# Side-chain changes in a nanobody modelled against MsrA

A tryptophan, two residues along from the catalytic cysteine, lines the active site of peptide methionine sulfoxide reductase MsrA, an enzyme that repairs oxidized methionine. Here MsrA is the target for a 115-residue nanobody (VHH). None of the binders has been made or assayed, and all structures and binding effects are computed.

Target: MARTEHATFAGGCFWCMVHPFDEIPGVLQVTSGYTGGQVPHPTYEEVCQQDTGHREAVDIVFDPDQVSYETLLDIYWRQIDPLDPGGQFADRGPSYRTAIFYHSEAQRQAAEASKTRIQAKFHGPIATEILPAAPFYPAETYHQDYYRKNPVHYQRYRIGSGREQFLRQHWAD

Starting nanobody: QVQLVESGGALVQPGGSLRLSCAASGFTSDILFVRWYRQAPGKEREWVAGMKIFPGGTSYEDSVKGRFTISRDDARNTVYLQMNSLKPEDTAVYYCNVITGQNYWGQGTQVTVSS

Computed backbone of the complex, before any changes:
């Protein structure tokens, strides 16, 4: 079995952070969950109180021989509003703030380099934090793969929150 | 026809309390977010508090956290903002905002906190 690595990204609502990662060759698993805080095994309701220190995030298990961490970083930046220090789109509060949680010094350096490259595209300071990895707690089953299980509600949420329009405006290829 | 009607704004002394209401009617799509904004004279409208209807959760702007509480009464289709320990800087027109896939705003209710 080839070696696997973890990439952990917070980008606001974790429903919106699963795709497209889960369809990238070399990505083995994407799990929605909570990380960065001090409360062990939190519930969604506890994290929503905005006082656990946790962020909604995805944990990505990947084969570094098939997809690079740098490739995952490039995709990550395209999923978020990197200038927003208060949350993401309609989701406000500390649990929705953006962060890259690195698992090694190599990952930290790659994340910092990617943040520097992204800074050139945006007018204003990048709010996304680069933090050491912390314990990751998987979210409740109904949160996992939400975009597949509830596609109509997910689509209305993504549009209504403002995420889809922002991404089209800034990243239309 | 979608309508949002705010009420409950008044003149109060510093340290006082008010409860704002936002009566929502005419929605044909599920409500995703309910939010309160405020606008002081000569300033931009600023976010105050928000509630995600599903799967749930509330959040607050730092200056009102601990003093303001957003809530909803599903039976009355009404959103509330309970405002305690009011300060002169809370003086503003308060707006109800509802998101379904479209963005709806009420006309606002005036809150004045006078020393």
């Amino acid at each position: 079995m080839a070696r696997t690595e973890h990439a952990t990204f917070a980008g606001g609502c974790f429903w919106c952070m699963v795709h497209p990662f889960d369809e990238i060759p070399g990505v083995l698993q994407v799990t929605s969950g909570y990380t960065g805080g001090q409360v062990p095994h939190p519930t969604y309701e506890e994290v929503c109180q905005q006082d656990t220190g946790h962020r909604e995030a995805v944990d990505i298990v990947f084969d570094p021989d098939q997809v690079s961490y740098e490739t995952l970083l490039d995709i990550y930046w395209r999923q978020i509003d990197p200038l927003d220090p208060g949350g993401q789109f309609a989701d406000r509060g500390p649990s929705y703030r953006t962060a890259i949680f690195y698992h090694s010094e190599a990952q930290r350096q790659a994340a910092e380099a990617s943040k520097t490259r992204i800074q050139a595209k945006f007018h204003g300071p990048i709010a996304t934090e680069i933090l050491p990895a912390a314990p990751f707690y998987p979210a409740e089953t109904y949160h996992q793969d939400y975009y597949r299980k509830n596609p109509v509600h997910y689509q209305r949420y993504r549009i209504g929150s403002g995420r889809e329009q922002f991404l089209r405006q800034h990243w239309a290829d | 026809q979608v309508q949002l009607v705010e009420s409950g704004g008044a003149l109060v002394q510093p340290g006082g309390s008010l409860r704002l209401s936002c009566a929502a009617s005419g929605f044909t799509s599920d409500i995703l977010f309910v939010r309160w904004y405020r606008q002081a004279p000569g300033k931009e409208r600023e976010w105050v508090a928000g509630m995600k209807i599903f799967p749930g959760g509330t959040s607050y702007e730092d200056s009102v956290k601990g003093r303001f509480t957003i809530s909803r009464d599903d039976a009355r289709n009404t959103v509330y903002l309970q405002m305690n320990s009011l300060k002169p800087e809370d003086t503003a027109v308060y707006y109800c905002n509802v998101i379904t896939g479209q963005n709806y705003w009420g006309q606002g209710t005036q809150v004045t906190v006078s020393s």

Numbering is sequential along each chain and follows no antibody scheme. Changes are always to the binder, and each mutant is compared with the working design, the best up to that point. Initially this is the starting nanobody, which has no reliable modelled placement on the target.

## F33Y/P55S

The pairing of F33Y in CDR1 with P55S in CDR2 is predicted to be deleterious. One change adds a hydroxyl to an aromatic ring, and the other frees a backbone constrained by proline. Neither design docks convincingly, so contacts cannot explain the loss, and both changes are dropped.

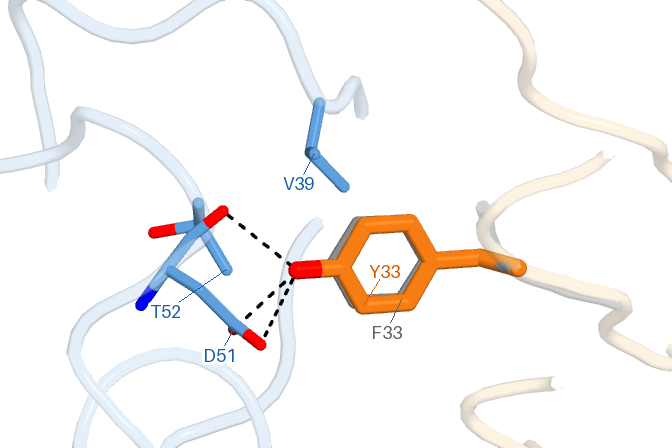
F33Y near target V39, D51 and T52, with the earlier binder superposed on the new pose (old side chain gray, new orange, target residues blue). In every panel, a dashed line is a polar contact in that particular model; the text follows the consensus of the predictions, so the two can differ.

## R35K/I99P

R35K in CDR1 and I99P in CDR3 are together predicted to be deleterious. Lysine keeps the charge but offers fewer hydrogen-bond donors, while proline restricts the loop backbone. The binding mode remains uncertain and the two effects cannot be separated. Neither change is kept.

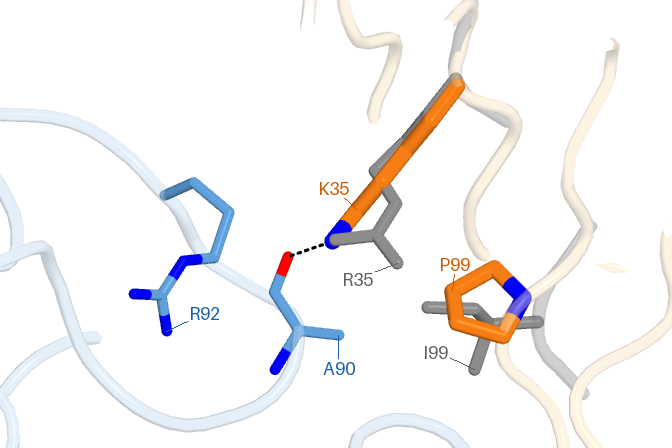
R35K/I99P with target A90 and R92, the earlier binder superposed on the new pose.

## L32I

In CDR1, L32I is predicted to be neutral. It moves a branch point without altering size or hydrophobicity, and the nanobody still lacks a credible placement. L32 stays.

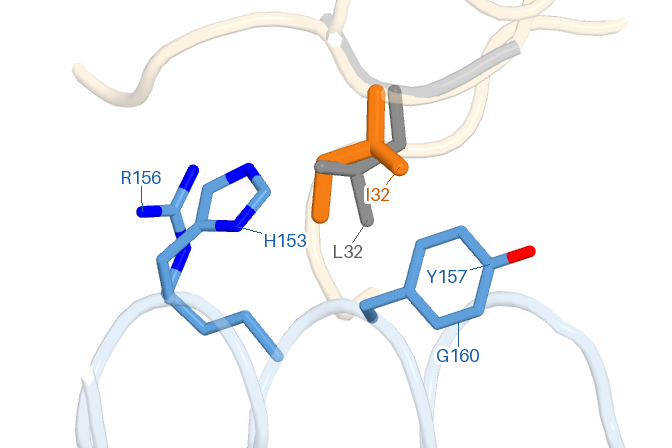
L32I with target H153, R156, Y157 and G160.

## F54W/P55T

The CDR2 double mutant F54W/P55T is predicted to be deleterious. It enlarges an aromatic residue and replaces the adjacent proline with a polar one. With no dependable interface to inspect, neither change can be singled out, and the starting sequence remains the working design.

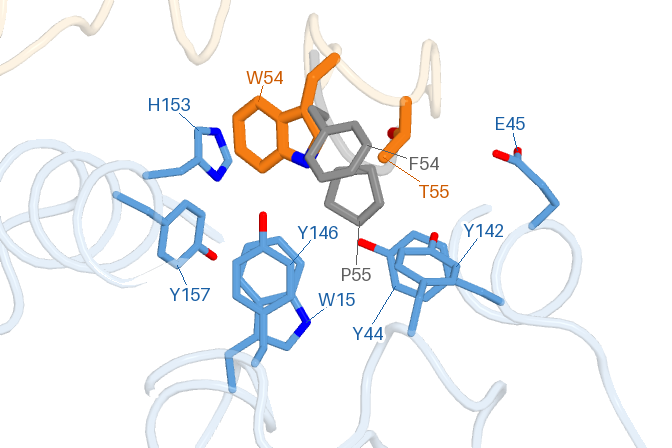
F54W/P55T amid target W15, Y44, Y142, Y146 and H153.

## F33M

Methionine at CDR1 position 33 is predicted to be beneficial. The nanobody now adopts a well-defined pose, with M33 resting against A90 in a target loop. A flexible, unbranched side chain may fit this spot more easily than the rigid ring of phenylalanine or tyrosine. F33M enters the working design.

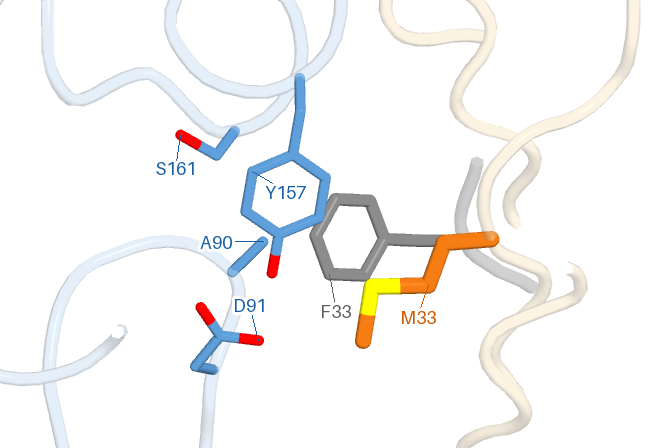
F33M with target A90, D91, Y157 and S161.

## T58S/I99V

Combining T58S in CDR2 with I99V in CDR3 is predicted to be strongly deleterious. In the working design, binder T58 only grazes target C48 and Q49, while binder I99 lies against target G160. Each change removes one carbon, and the mutant can no longer be placed reliably. Lost packing at G160 is a plausible cause, although this pair does not isolate it. Both changes are discarded.

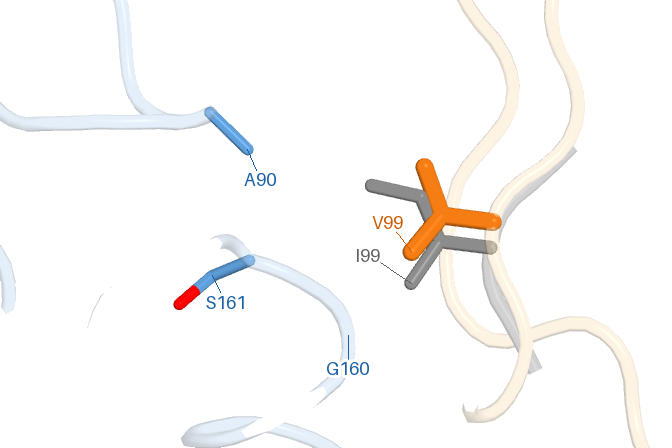
I99V with target A90, G160 and S161.

## F54I

F54I, in CDR2, is predicted to be beneficial. The phenylalanine leans on target Y146, whereas the isoleucine contacts target H153. This helical part of the site is rich in aromatic residues and may accommodate a compact aliphatic group better than another ring. The working design becomes F33M/F54I.

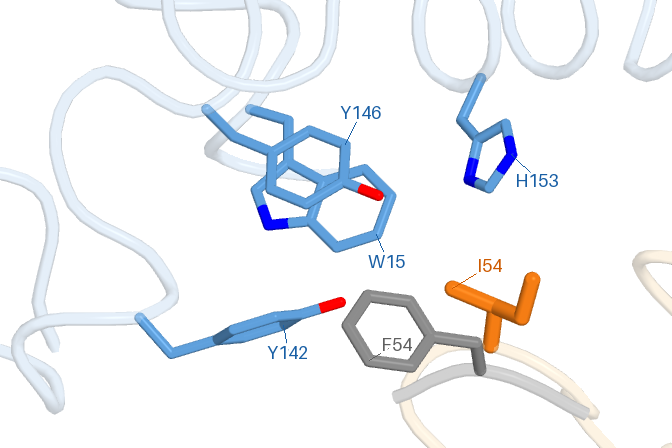
F54I with target W15, Y142, Y146 and H153.

## L32I, revisited

On the current background, L32I is predicted to be neutral. Leucine sits against target R156 and Y157, and isoleucine keeps both neighbors while also reaching H153. The two isomers appear to cover this helix face about equally well, so L32 is retained.

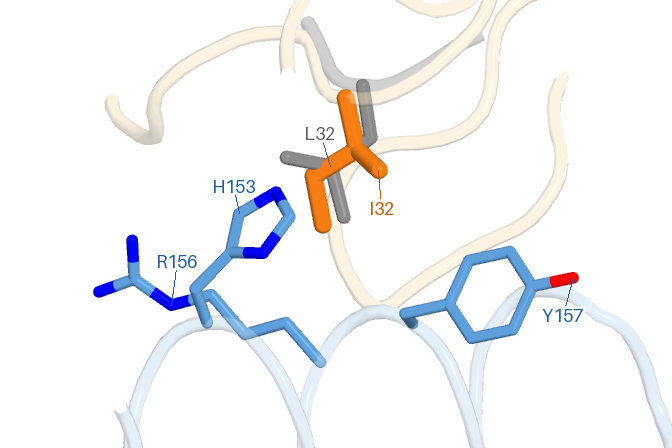
L32I with target H153, R156 and Y157.

## K52H

A neutral effect is predicted for K52H in CDR2. Binder K52 forms a salt bridge with target D91 and hydrogen bonds to Y44 and Y96. Histidine gives up that network but hydrogen-bonds to D91 and sets its ring against target Y157, which may compensate. With no clear gain, lysine stays.

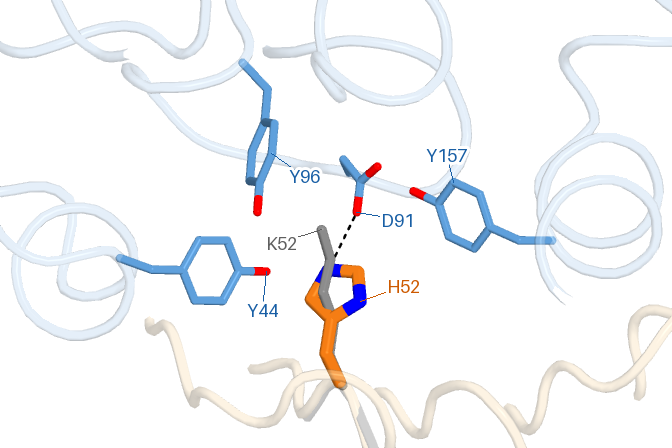
K52H with target Y44, D91, Y96 and Y157.

## R35G/K52G

Glycine at both CDR1 position 35 and CDR2 position 52 is predicted to be strongly deleterious. Binder R35 lies against target A90 and hydrogen-bonds to its backbone, while K52 engages D91, Y44 and Y96. Removing both side chains leaves no well-defined complex. This suggests that their combined hold on the A90–D91 loop matters, though their separate shares are unknown. Both basic residues are kept.

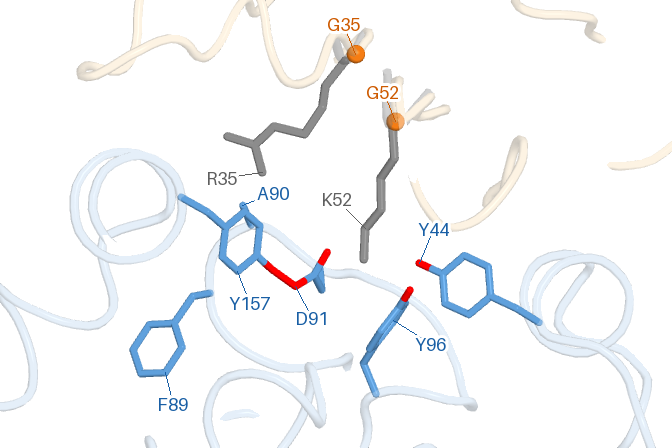
R35G/K52G superposed on the earlier design's pose, with target Y44, A90, D91 and Y96.

## T100W

T100W, in CDR3, is predicted to be strongly deleterious. Threonine makes only glancing contact with target R156 and G160, and with tryptophan the binding mode becomes uncertain. The indole may be too bulky here or may reshape the loop; light contact need not mean spare room. T100 remains.

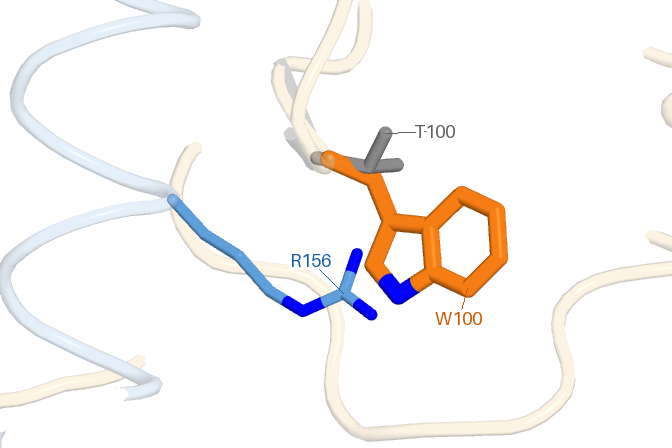
T100W beside target R156.

## L32F

For L32F in CDR1, the predicted effect is strongly deleterious. Phenylalanine keeps leucine's contacts with target R156 and Y157 and adds H153. The neutral isoleucine touches the same residues, so the contacts alone do not explain the loss. The size or rigidity of the ring may be responsible, and the change is rejected.

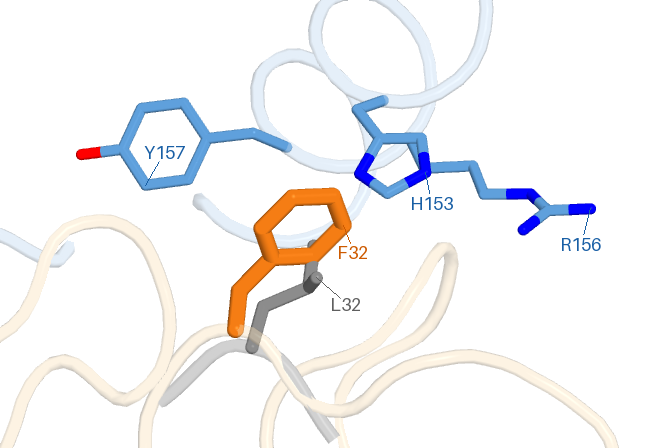
L32F with target H153, R156 and Y157.

## T58L/G101T

T58L in CDR2 and G101T in CDR3 are jointly predicted to be strongly beneficial. Like the threonine it replaces, L58 only brushes target C48 and Q49. G101 skims target R156, I159 and G160, whereas T101 supplies a side chain that settles against R156 and I159.

The interface also shifts elsewhere. Binder D30 gains a salt bridge with target R156, binder S59 a hydrogen bond to the C48 backbone, and framework K65 a hydrogen bond to Q49. Binder L32 loses contact with Y157, and binder N103 loses its hydrogen bond to the G160 backbone. The new packing and polar contacts probably outweigh these losses, but neither change can be credited alone. Both join the working design.

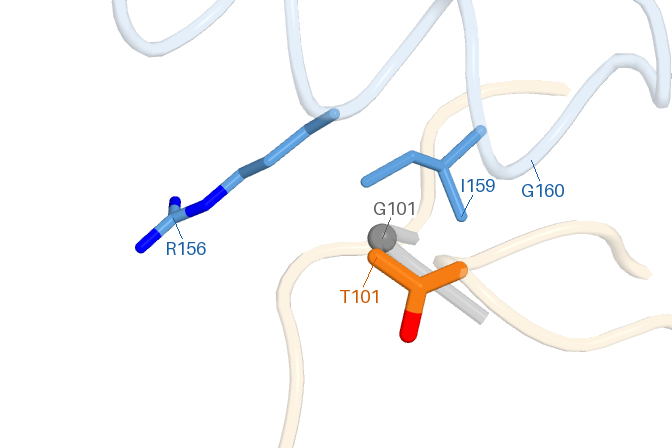
G101T with target R156, I159 and G160.

## I54F

Restoring phenylalanine at CDR2 position 54 is predicted to be strongly deleterious. I54 contacts target H153, while F54 spreads across Y142, Y146 and H153, and binder K52 gains packing and a hydrogen bond with target Y157. The broader contact does not account for the loss, but the result agrees with the inference that a compact side chain fits better here. I54 is retained.

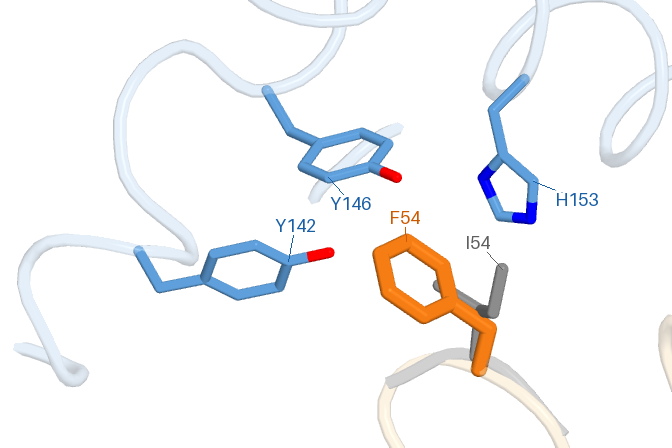
I54F with target Y142, Y146 and H153.

## L32E

Introducing a negative charge into CDR1 with L32E is predicted to be deleterious. Leucine rests against target R156; glutamate instead forms a salt bridge with it and a hydrogen bond to H153. Elsewhere, binder K65 loses its hydrogen bond to target Q49. The new polar contacts may not repay the lost hydrophobic packing and the cost of desolvating a carboxylate, particularly as binder D30 already pairs with R156 in the working design. Leucine stays.

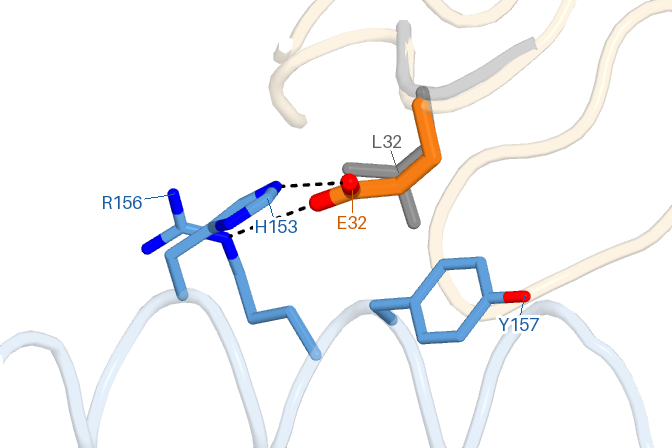
L32E with target H153, R156 and Y157.

## I99V

On its own, I99V in CDR3 is predicted to be strongly deleterious. Valine still lies against target G160, and binder K52 gains a hydrogen bond to target Y157, so no lost contact explains the result. Because glycine has no side chain, isoleucine's extra carbon may be needed to fill the space over the helix. This would also fit the losses with T58S/I99V and R35K/I99P. The change is not adopted.

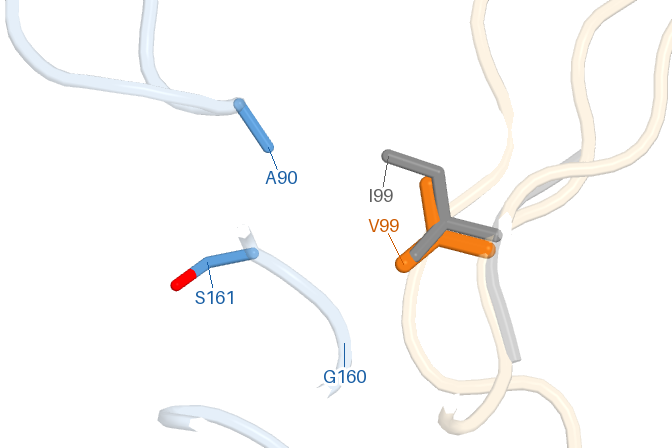
I99V with target A90, G160 and S161.

## The resulting design

The best design overall is F33M/F54I/T58L/G101T. Its predicted binding is far better than that of the starting nanobody, and its interface is modelled with confidence.

Final nanobody: QVQLVESGGALVQPGGSLRLSCAASGFTSDILMVRWYRQAPGKEREWVAGMKIIPGGLSYEDSVKGRFTISRDDARNTVYLQMNSLKPEDTAVYYCNVITTQNYWGQGTQVTVSS

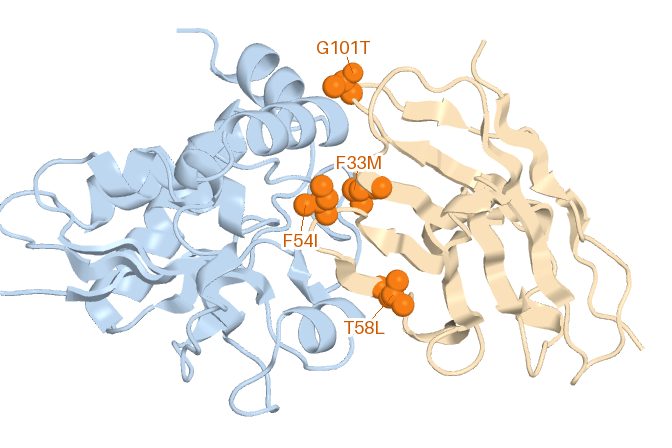
The final complex, with the target pale blue, the binder pale orange and side chains that differ from the start as orange spheres.

## What the target wants from a binder

Along the target helix from H153 to G160, the predictions favor modestly sized side chains that pack closely: binder I54 against H153, leucine or isoleucine at 32 against R156, I99 over G160, and T101 against R156 and I159. Binder D30 supplies the countercharge to R156.

At the target's A90–R92 loop, they favor flexible M33 against A90 and hydrogen-bond donors nearby. Binder R35 reaches the A90 backbone, and K52 pairs with D91 and bonds to Y96, with histidine a comparable alternative when tested. Framework W47 lies against R92.

Binder P55 nestles among target W15, Y44, Y142 and H143, and both mutants replacing it fare worse, although each carries a second change. At the C48–D51 edge, binder S59 bonds to the C48 backbone and K65 engages Q49 and D51. L58 makes little contact there and is supported only in combination with T101.

The predictions disfavor aromatic rings at binder positions 32, 33, 54 and 100, glutamate at 32, shortening I99, and removing the side chains of R35 and K52 together. Throughout, they appear to reward fit more than added bulk or extra contacts.